# Antibody edits against acetyl-CoA decarbonylase/synthase subunit epsilon

This site posed a mixed chemical problem: exposed hydrophobic side chains lay among basic residues and polar loops, so a binder had to cover greasy surface without stranding charges or hydrogen-bonding groups. The target was subunit epsilon of the acetyl-CoA decarbonylase/synthase complex from TACK group archaea, and the binder was an antibody Fv. All structures and outcomes were predicted rather than measured, and real binding may differ.

Target: MIMMAAVTPWQWGNVPGPRTANVLRPEVAGKMIKAAKRPLLIVGGALLEWRFNGRPLIDFALELGKRGIPIVATSNTLKAFLEKGFDKVLVMSLVDVVNRLQDPKWSLDGKGPYTHVIFLGISYQFESQVLSTLKNFAPHLITISLDRFYHPNASFSFNNLSEKEWGEALNEVLKTI

Starting Fv: VH: QVQLQESGPGLVAPSQSLSITCTVSGFSRTGWVVNWVRQPPGKGLEWLGMIARSGKEKYNSALKSRLSISKDNSKSQVFLKMNSLHTDDTARYYCAREFVIYFEYWGQGTTLTVSS VL: DIVLTQSPASLSASVGETVTITCRASGNLGGMLAWYQQKQGKSPQLLVYYAFILADGVPSRFSGSGSGTQYSLKINSLQPEDFGSYYCQHQKNFLWTFGGGTKLEIK

Structure prediction before any mutation:
């Protein structure tokens, strides 16, 4: 039995909101990723520095990769994946992959366009700029930010979370996918 | 288990007012919004309005001048009032409770006939 | 204001066939789309939300897809209980809009 308090910041049933990214409950984020036909995970350099529940953030990305989600490793993160024994990543700059995503026919494997693009471990300013670009020029994509702070330019985002709440949210995503 | 049940007058004359009650049972203290939807015979679904747990209200703009939604939390009831009825207000009226932002729980509906 | 246009308005299919129902929007929905099933004489029931997620208890033969302005509901291997009407729905700033519906008849 899950005993979640009514004060959980990602519950929207009682508060009308503006035209911004929809705020996800963690278990809904996990269901969305699981239901995605063609997901892609894009990770940035903060993957090497940030932690969740005292664990390196790269461990979260590895769990998604082990479940078959393709990963684009940006900002020189490849070595860290290799040190963890995981080599099923493609290396691209953040700018390059964002330019490619604007083409609704592009994919890494030639098997049709992505449906959901997931962002993790990118600094707020860079991620916001990327999400704004995709919102304007890649409307065929559903974007998901799993980073700690609210991104109004994403299709779906967490609300602002404390480090503890963010760790709990990411763990719930892993339980659900 | 969440249940909703509508009750209303069934038959009303034109130009009069409608009051329909939605009784909600099995609710939790997690956030929820109650919505009203109607369906004229043989036609599609039309959203009418909503009331949030906080008491905030939103309405279909085409019907806003004739609609009022209110609640009594102590009785777990939500009320739909509509003034100046026309024969084309004849429909089945539903209340629905949202899960996240979509309507997972619906009442069985109550039919309103506006006869002229 | 977003307008949702469903097609076809009605369709007939045999048990075991696969059908697809579409919902076209006048503007980008960002994946904020749901599908409902309404059997004759009964209340609507949620099938799919956020374009792709099956509601609890919905058989896996149902699937949602789409993005931007075009969305689809696919029903594999039709069963007799799938007969009824299907509605798409979008929400924006806590104002909800339904599509006009698709009536599915089983031969």
């Amino acid at each position: 039995m899950i005993m979640m308090a009514a004060v959980t910041p990602w519950q929207w049933g009682n508060v009308p909101g503006p035209r911004t990214a929809n705020v996800l409950r963690p278990e809904v984020a996990g269901k969305m990723i699981k239901a995605a036909k063609r997901p892609l995970l894009i990770v940035g350099g903060a993957l090497l520095e940030w932690r969740f529940n005292g664990r390196p953030l790269i461990d979260f990305a590895l769990e998604l990769g082990k479940r078959g989600i393709p990963i684009v490793a940006t900002s020189n993160t490849l070595k860290a994946f290799l040190e963890k024994g995981f080599d099923k990543v493609l290396v691209m700059s953040l700018v390059d992959v964002v330019n490619r995503l604007q083409d609704p026919k592009w994919s890494l494997d030639g098997k049709g366009p992505y449906t959901h693009v997931i962002f993790l471990g990118i600094s707020y300013q860079f991620e916001s700029q990327v999400l704004s670009t995709l919102k304007n020029f890649a409307p065929h994509l559903i974007t998901i930010s799993l980073d700690r702070f609210y991104h109004p330019n994403a299709s779906f985002s967490f609300n602002n979370l404390s480090e503890k709440e963010w760790g709990e949210a990411l763990n719930e995503v892993l339980k659900t996918i | 288990q969440v249940q909703l049940q509508e009750s209303g007058p069934g038959l009303v004359a034109p130009s009069q007012s409608l009051s329909i009650t939605c009784t909600v049972s099995g609710f939790s203290r997690t956030g929820w919004v109650v919505n009203w939807v109607r369906q004229p015979p043989g036609k599609g679904l039309e959203w009418l309005g909503m009331i949030a747990r906080s008491g905030k209200e939103k309405y279909n703009s085409a019907l806003k001048s004739r609609l009022s939604i209110s609640k009594d939390n102590s009785k777990s009831q939500v009320f739909l009032k509509m003034n100046s009825l026309h024969t084309d207000d004849t429909a089945r009226y539903y209340c629905a409770r949202e899960f996240v932002i979509y309507f997972e729980y619906w009442g069985q509906g109550t039919t309103l006939t506006v006869s002229s | 204001d977003i307008v949702l246009t469903q097609s076809p308005a009605s369709l007939s299919a045999s048990v075991g066939e696969t059908v697809t129902i579409t919902c076209r929007a006048s503007g980008n929905l960002g994946g904020m789309l749901a599908w409902y099933q309404q059997k004759q004489g009964k209340s609507p029931q949620l099938l799919v939300y956020y374009a792709f997620i099956l509601a609890d208890g919905v058989p896996s033969r149902f699937s949602g897809s789409g993005s931007g302005t075009q969305y689809s509901l696919k029903i594999n291997s039709l069963q007799p209980e799938d007969f009824g009407s299907y509605y798409c729905q979008h929400q924006k700033n806590f104002l909800w809009t339904f599509g006009g519906g698709t009536k599915l008849e089983i031969k």

Numbering is sequential along each chain, and antibody residues are marked heavy or light. Each mutant was made from the template, the best design up to that point.

## Light Ile53Leu and Phe94Asn

With leucine in place of light Ile53 and asparagine in place of light Phe94, the predicted interaction suffered greatly. The isoleucine had rested against target Lys31 and Met32, the phenylalanine against target Pro16 and Gly17. The mutant could not be placed reliably, leaving the cause unclear.

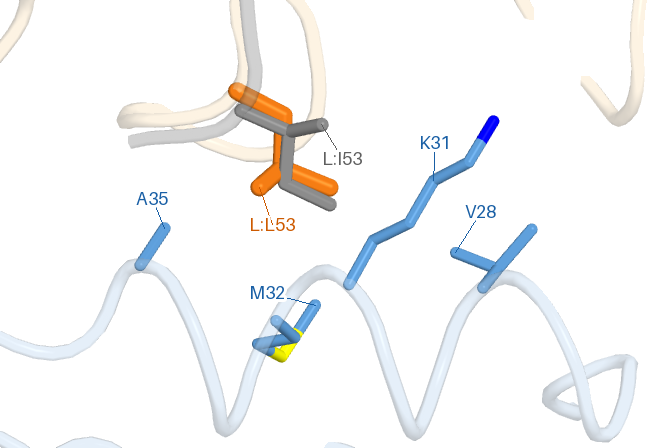
Leucine (orange) in place of light Ile53 (gray), with target Val28, Lys31, Met32 and Ala35 in blue. Dashes in these pictures mark polar contacts in a single prediction; the description keeps to bonds found in a majority of the models.

## Light Gly31Ile, Tyr50Phe and Phe52Met

The mutant with isoleucine in place of light Gly31, phenylalanine in place of light Tyr50 and methionine in place of light Phe52 was predicted to bind far less avidly than the template. The tyrosine had covered target Val28, Met32 and Phe156, while light Phe52 met target Lys37, His116 and Ile142. No dependable pose emerged to explain the loss.

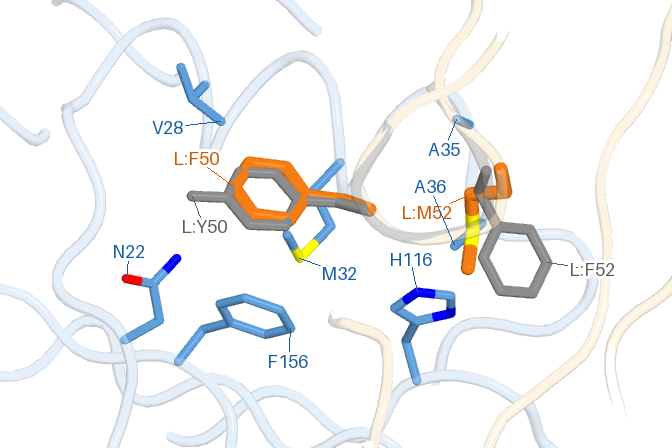
Light Tyr50Phe and Phe52Met, overlaid on the template's pose near target Met32, His116 and Phe156.

## Heavy Val100Glu, light Gly31Ala and Asn93Asp

After receiving glutamate in place of heavy Val100, alanine in place of light Gly31 and aspartate in place of light Asn93, the Fv was expected to bind tighter and became the template. In a shifted pose, the glutamate reached target Val28 and formed a salt bridge with target Arg25, which valine had only grazed. The alanine's methyl settled against target Ile142 and Phe156, while the aspartate made no lasting contact. Both charge pairing and closer packing may have helped.

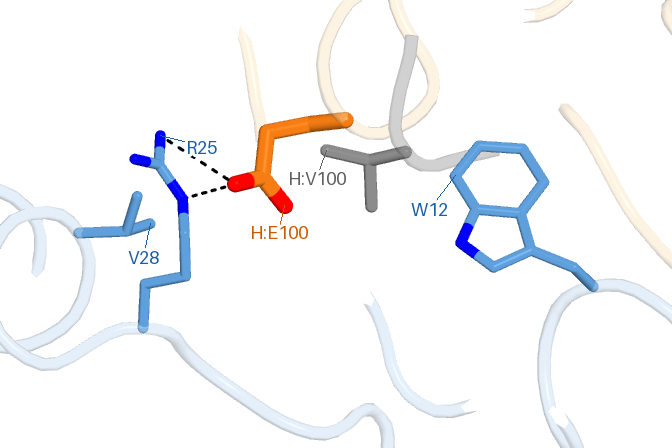
Glutamate in place of heavy Val100, near target Trp12, Arg25 and Val28.

## Light Phe52Ile and Asp93Glu

With isoleucine in place of light Phe52 and glutamate in place of light Asp93, the modelled interaction benefited, and both edits were kept. The isoleucine retained target His116 but traded Lys37 and Ile142 for Ala35 and Ala36, perhaps fitting the helix end better than a ring. The glutamate only brushed target Arg19, and light Phe94 left target Trp12 as the Fv moved.

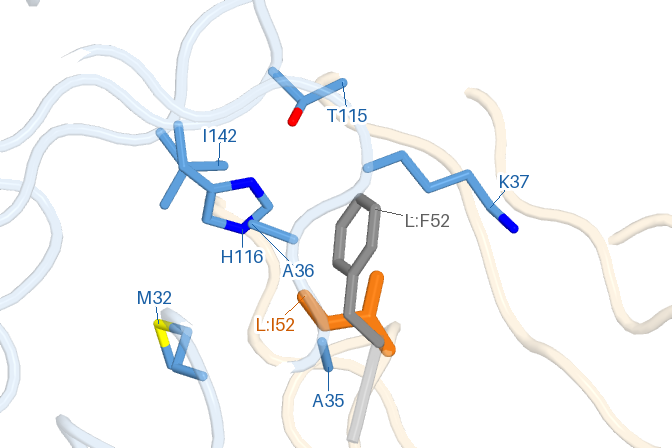
Isoleucine in place of light Phe52, near target Ala35, Ala36 and His116.

## Heavy Ala52Leu and Lys56His, light Tyr50Thr

Leucine in place of heavy Ala52, histidine in place of heavy Lys56 and threonine in place of light Tyr50 gave a mutant expected to bind far less avidly. Neither heavy position had engaged the target steadily, whereas the tyrosine had hydrogen-bonded to target Asn22 and covered Leu24, Val28, Met32 and Phe156. Losing its ring was a plausible cause, though no trustworthy pose was found.

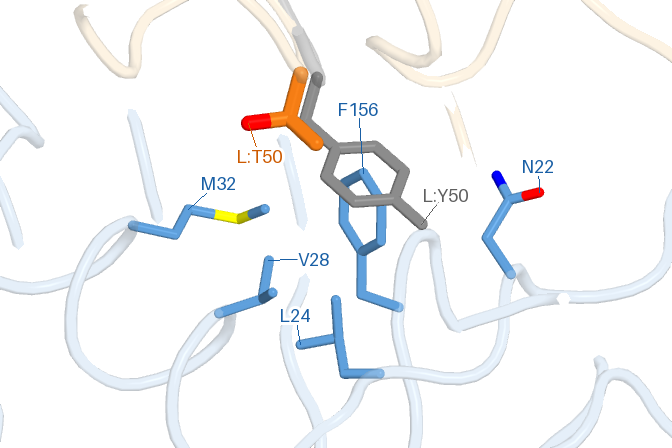
Threonine in place of light Tyr50, near target Asn22, Met32 and Phe156.

## Light Tyr50Val and Phe94Gln

Given valine in place of light Tyr50 and glutamine in place of light Phe94, the Fv was predicted to bind much more loosely. Valine held target Met32 and Phe156 but lost Asn22, Leu24 and Val28, and glutamine gave up target Asn14, Val15 and Pro16. Light Tyr49 moved onto target Val28, apparently too little compensation.

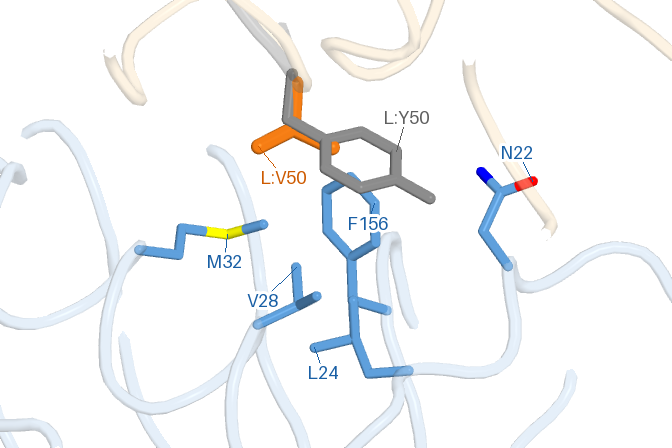
Valine in place of light Tyr50, near target Val28, Met32 and Phe156.

## Heavy Met50Trp, light Tyr50His

With tryptophan in place of heavy Met50 and histidine in place of light Tyr50, the computed interaction was essentially unaffected, so the template stayed. The heavy position remained disengaged. Histidine, like valine, held only target Met32 and Phe156. However, light Asp56 gained a salt bridge to target Lys31 and light Phe94 regained target Trp12, possibly offsetting the loss.

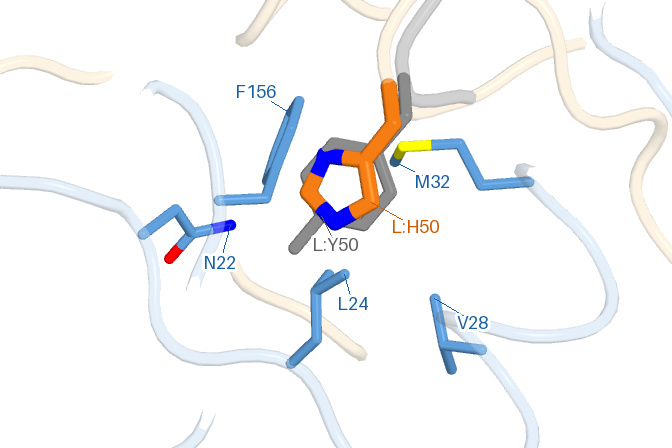
Histidine in place of light Tyr50, near target Val28, Met32 and Phe156.

## Light Tyr50Phe and Ile52Val

The mutant with phenylalanine in place of light Tyr50 and valine in place of light Ile52 was predicted to bind far less avidly. Phenylalanine, lacking the hydroxyl, lost the hydrogen bond to target Asn22 and also left Leu24. The shorter valine reached only target Ala35. Conservative edits thus seemed to erode neighbouring patches together.

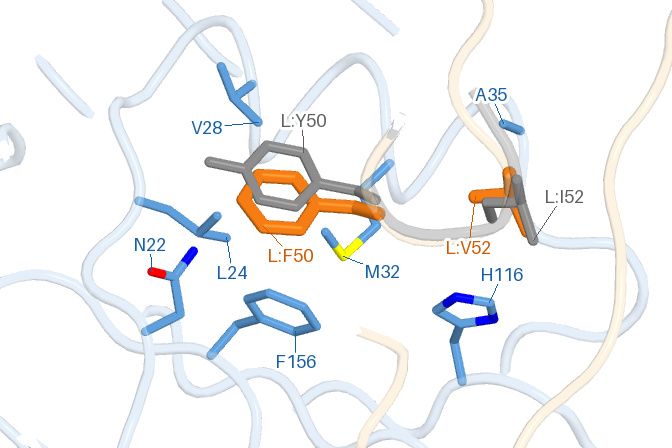
Light Tyr50Phe and Ile52Val, near target Asn22, Met32, Ala35 and His116.

## Heavy Ala52Leu and Phe99Leu, light Gly30Glu

After receiving leucine in place of both heavy Ala52 and heavy Phe99, and glutamate in place of light Gly30, the Fv was expected to bind as before. Neither leucine made steady contact, so the ring's packing against target Arg25 was lost. The glutamate merely skimmed target Lys135 and the Ala154 to Phe156 loop. The template was retained.

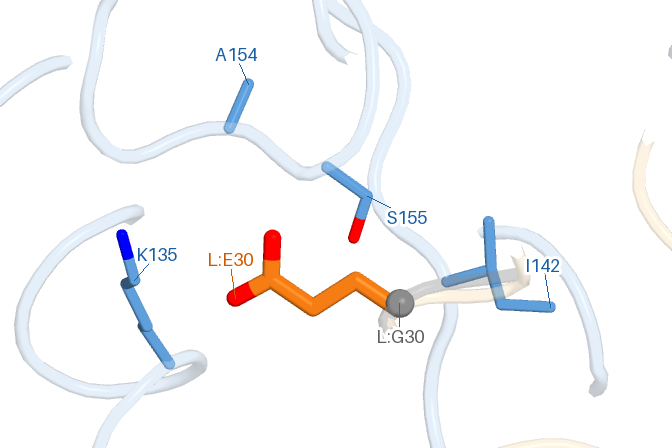
Glutamate in place of light Gly30, near target Lys135, Ala154 and Ser155.

## Heavy Phe99Asp, light Tyr49Val

With aspartate in place of heavy Phe99 and valine in place of light Tyr49, the predicted interaction suffered. Despite its charge, aspartate did not pair with target Arg25, and valine lost the tyrosine's faint contact with target Val28 and Lys31. The pose shifted, and light Tyr50 no longer hydrogen-bonded to target Asn22.

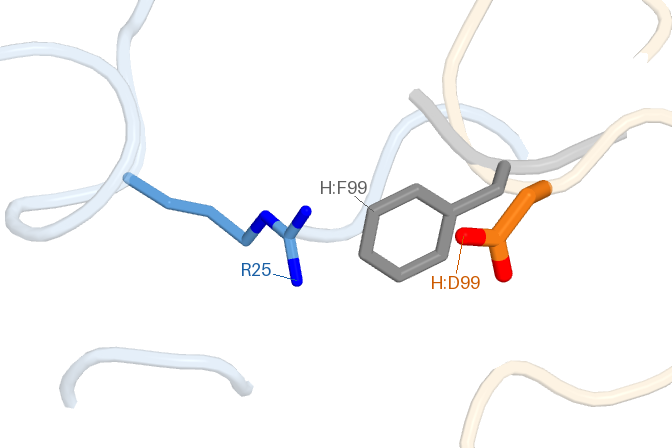
Aspartate in place of heavy Phe99, with target Arg25.

## Light Gly30Arg and Met32Ser

The mutant with arginine in place of light Gly30 and serine in place of light Met32 was predicted to bind more avidly and became the template. Arginine lay against target Lys135 and Ser155 and hydrogen-bonded to the backbone of Asn153 and Ala154, as suits a long side chain tipped with donors. This probably outweighed the loss of the methionine's packing against target Asn22 and Phe156. Light Tyr50 now touched target Asn22 without a hydrogen bond, suggesting that bond was dispensable.

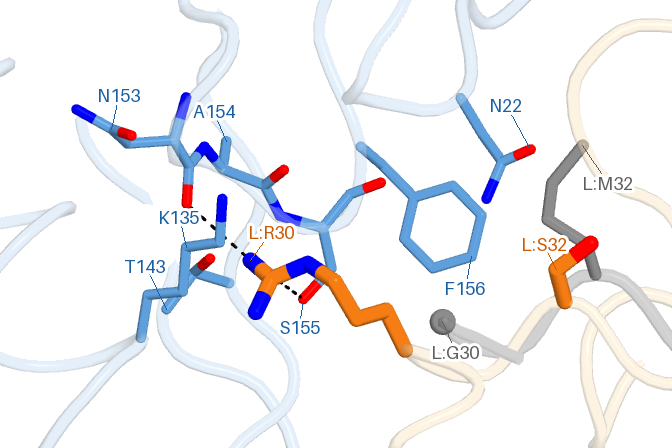
Light Gly30Arg and Met32Ser, near target Asn22, Lys135, Asn153 and Ala154.

## Heavy Glu98Tyr and Glu100Trp, light Arg30Val

Given tyrosine in place of heavy Glu98, tryptophan in place of heavy Glu100 and valine in place of light Arg30, the Fv was expected to bind much more loosely. Both new rings met target Trp12, but the salt bridge to target Arg25 and the backbone bonds made by light Arg30 vanished. Added aromatic surface apparently could not replace those polar anchors.

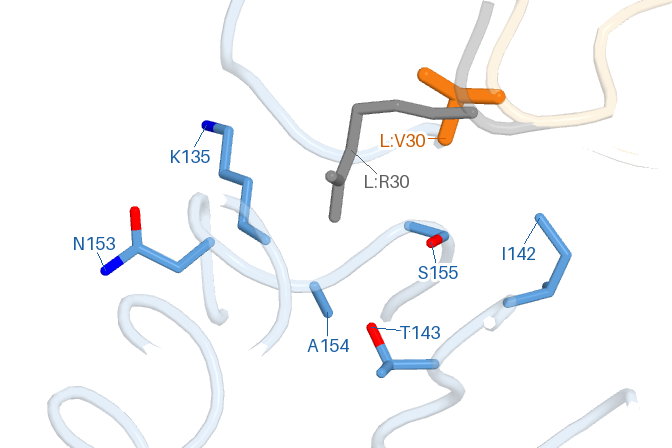
Valine in place of light Arg30, near target Asn153, Ala154 and Ser155.

## Heavy Lys58Tyr, light Lys92Arg

Tyrosine in place of heavy Lys58 and arginine in place of light Lys92 left the modelled interaction about the same, and neither was kept. Neither position contacted the target consistently, before or after.

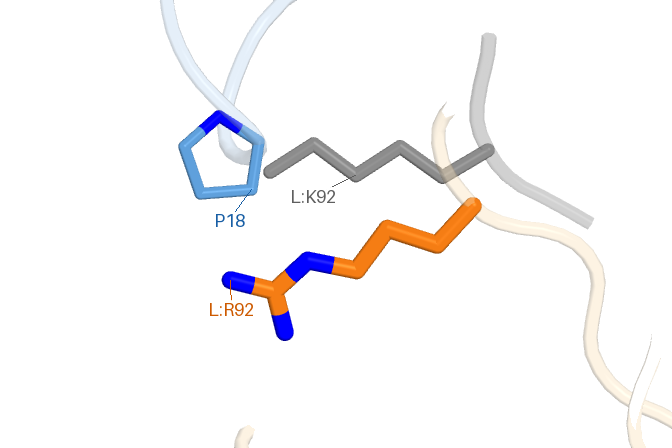
Arginine in place of light Lys92, with target Pro18.

## Heavy Ile101Asn, light Glu93Asp

The mutant with asparagine in place of heavy Ile101 and aspartate in place of light Glu93 was predicted to bind about as well as the template, which stayed. Packing against target Trp12 gave way to a hydrogen bond with target Asn22, and the aspartate bonded to the backbone of target Arg19. The exchange seemed roughly even.

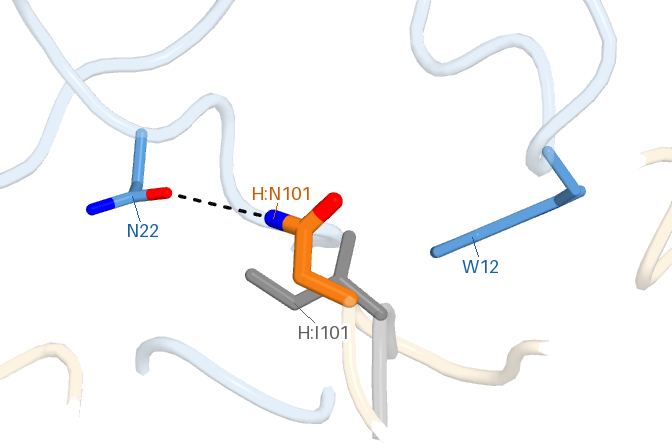
Asparagine in place of heavy Ile101, near target Trp12 and Asn22.

## Heavy Glu100Asn, light Ser32Glu

After receiving asparagine in place of heavy Glu100 and glutamate in place of light Ser32, the Fv was expected to bind more loosely. Asparagine hydrogen-bonded to target Arg25 but could not form a salt bridge. That was the likelier cause, since light position 32 hardly reached target Asn22 in either design.

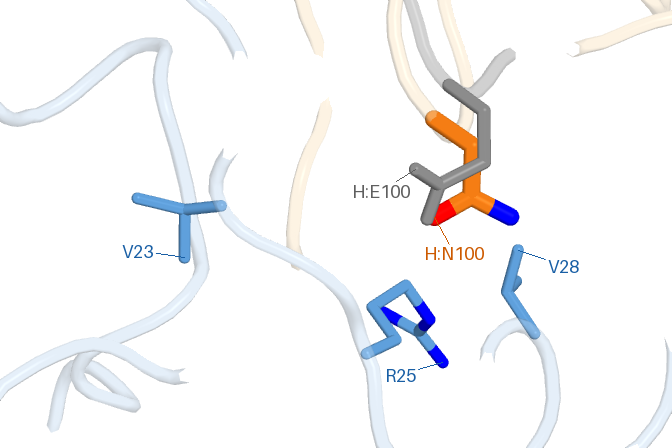
Asparagine in place of heavy Glu100, near target Val23, Arg25 and Val28.

## Heavy Trp32Tyr, light Asn28Ile

With tyrosine in place of heavy Trp32 and isoleucine in place of light Asn28, the computed interaction was largely unaffected, and the template stood. A glancing contact with target Asn14 disappeared, while isoleucine settled onto target Pro139.

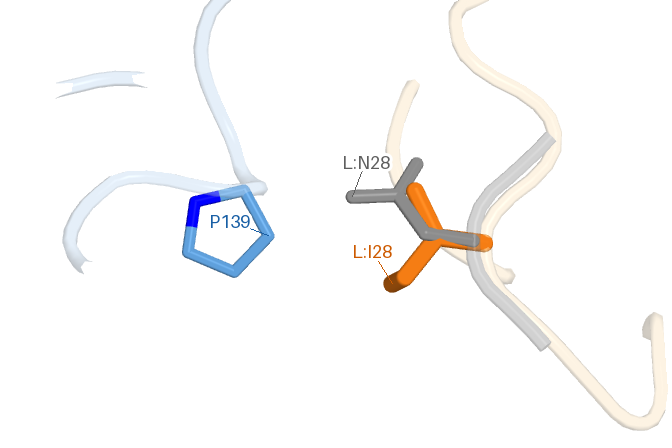
Isoleucine in place of light Asn28, with target Pro139.

## Heavy Phe99Asp, light Tyr50Arg

Aspartate in place of heavy Phe99 and arginine in place of light Tyr50 gave a mutant predicted to bind far less avidly. This time aspartate did form a salt bridge with target Arg25. The new arginine bonded to the backbone of target Val23 but lost Asn22, Leu24 and Val28, and its charge may have been costly beside target Met32 and Phe156.

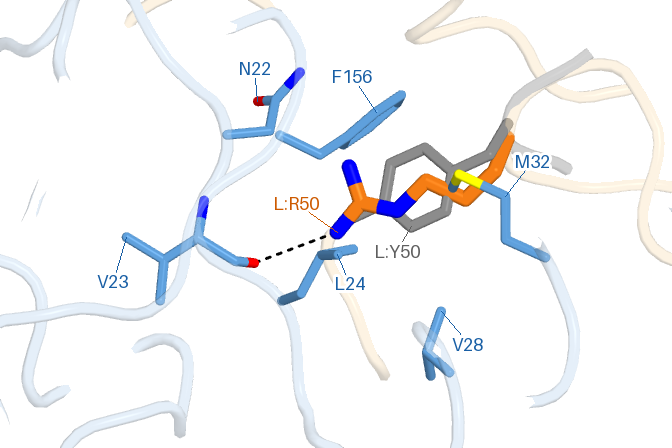
Arginine in place of light Tyr50, near target Val23, Met32 and Phe156.

## The edits carried forward

The best design carried heavy Glu100 and light Arg30, Ala31, Ser32, Ile52 and Glu93. It was predicted to bind far better than the starting Fv, with a confidently modelled interface.

Final Fv: VH: QVQLQESGPGLVAPSQSLSITCTVSGFSRTGWVVNWVRQPPGKGLEWLGMIARSGKEKYNSALKSRLSISKDNSKSQVFLKMNSLHTDDTARYYCAREFEIYFEYWGQGTTLTVSS VL: DIVLTQSPASLSASVGETVTITCRASGNLRASLAWYQQKQGKSPQLLVYYAIILADGVPSRFSGSGSGTQYSLKINSLQPEDFGSYYCQHQKEFLWTFGGGTKLEIK

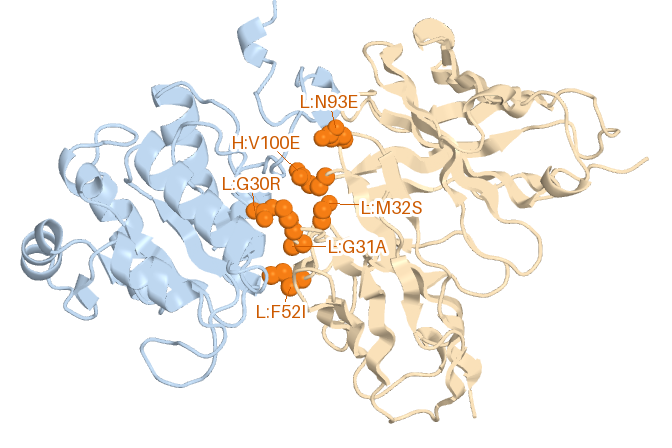
The final complex, with the target pale blue, the Fv pale orange and side chains changed from the start as orange spheres.

Because edits always came in groups, individual preferences remained inferences. The predictions favored a hydrophobic centre, with light Tyr50 over target Leu24, Val28, Met32 and Phe156. Around it, small light Ala31 met target Ile142 and Phe156, and branched light Ile52 and Ile53 lined the target helix bearing Lys31 and Ala35. They also favored polar anchors: an acidic side chain at heavy 100 for target Arg25, and a long hydrogen-bond donor at light 30 for the backbone of target Asn153 and Ala154. Light Ser67, never edited, held target His140, and aromatic light Phe94 met target Trp12.

The predictions argued against combinations that removed the charge at heavy 100, put an amide at light 94 or replaced light Tyr50, where only the histidine-containing mutant held level.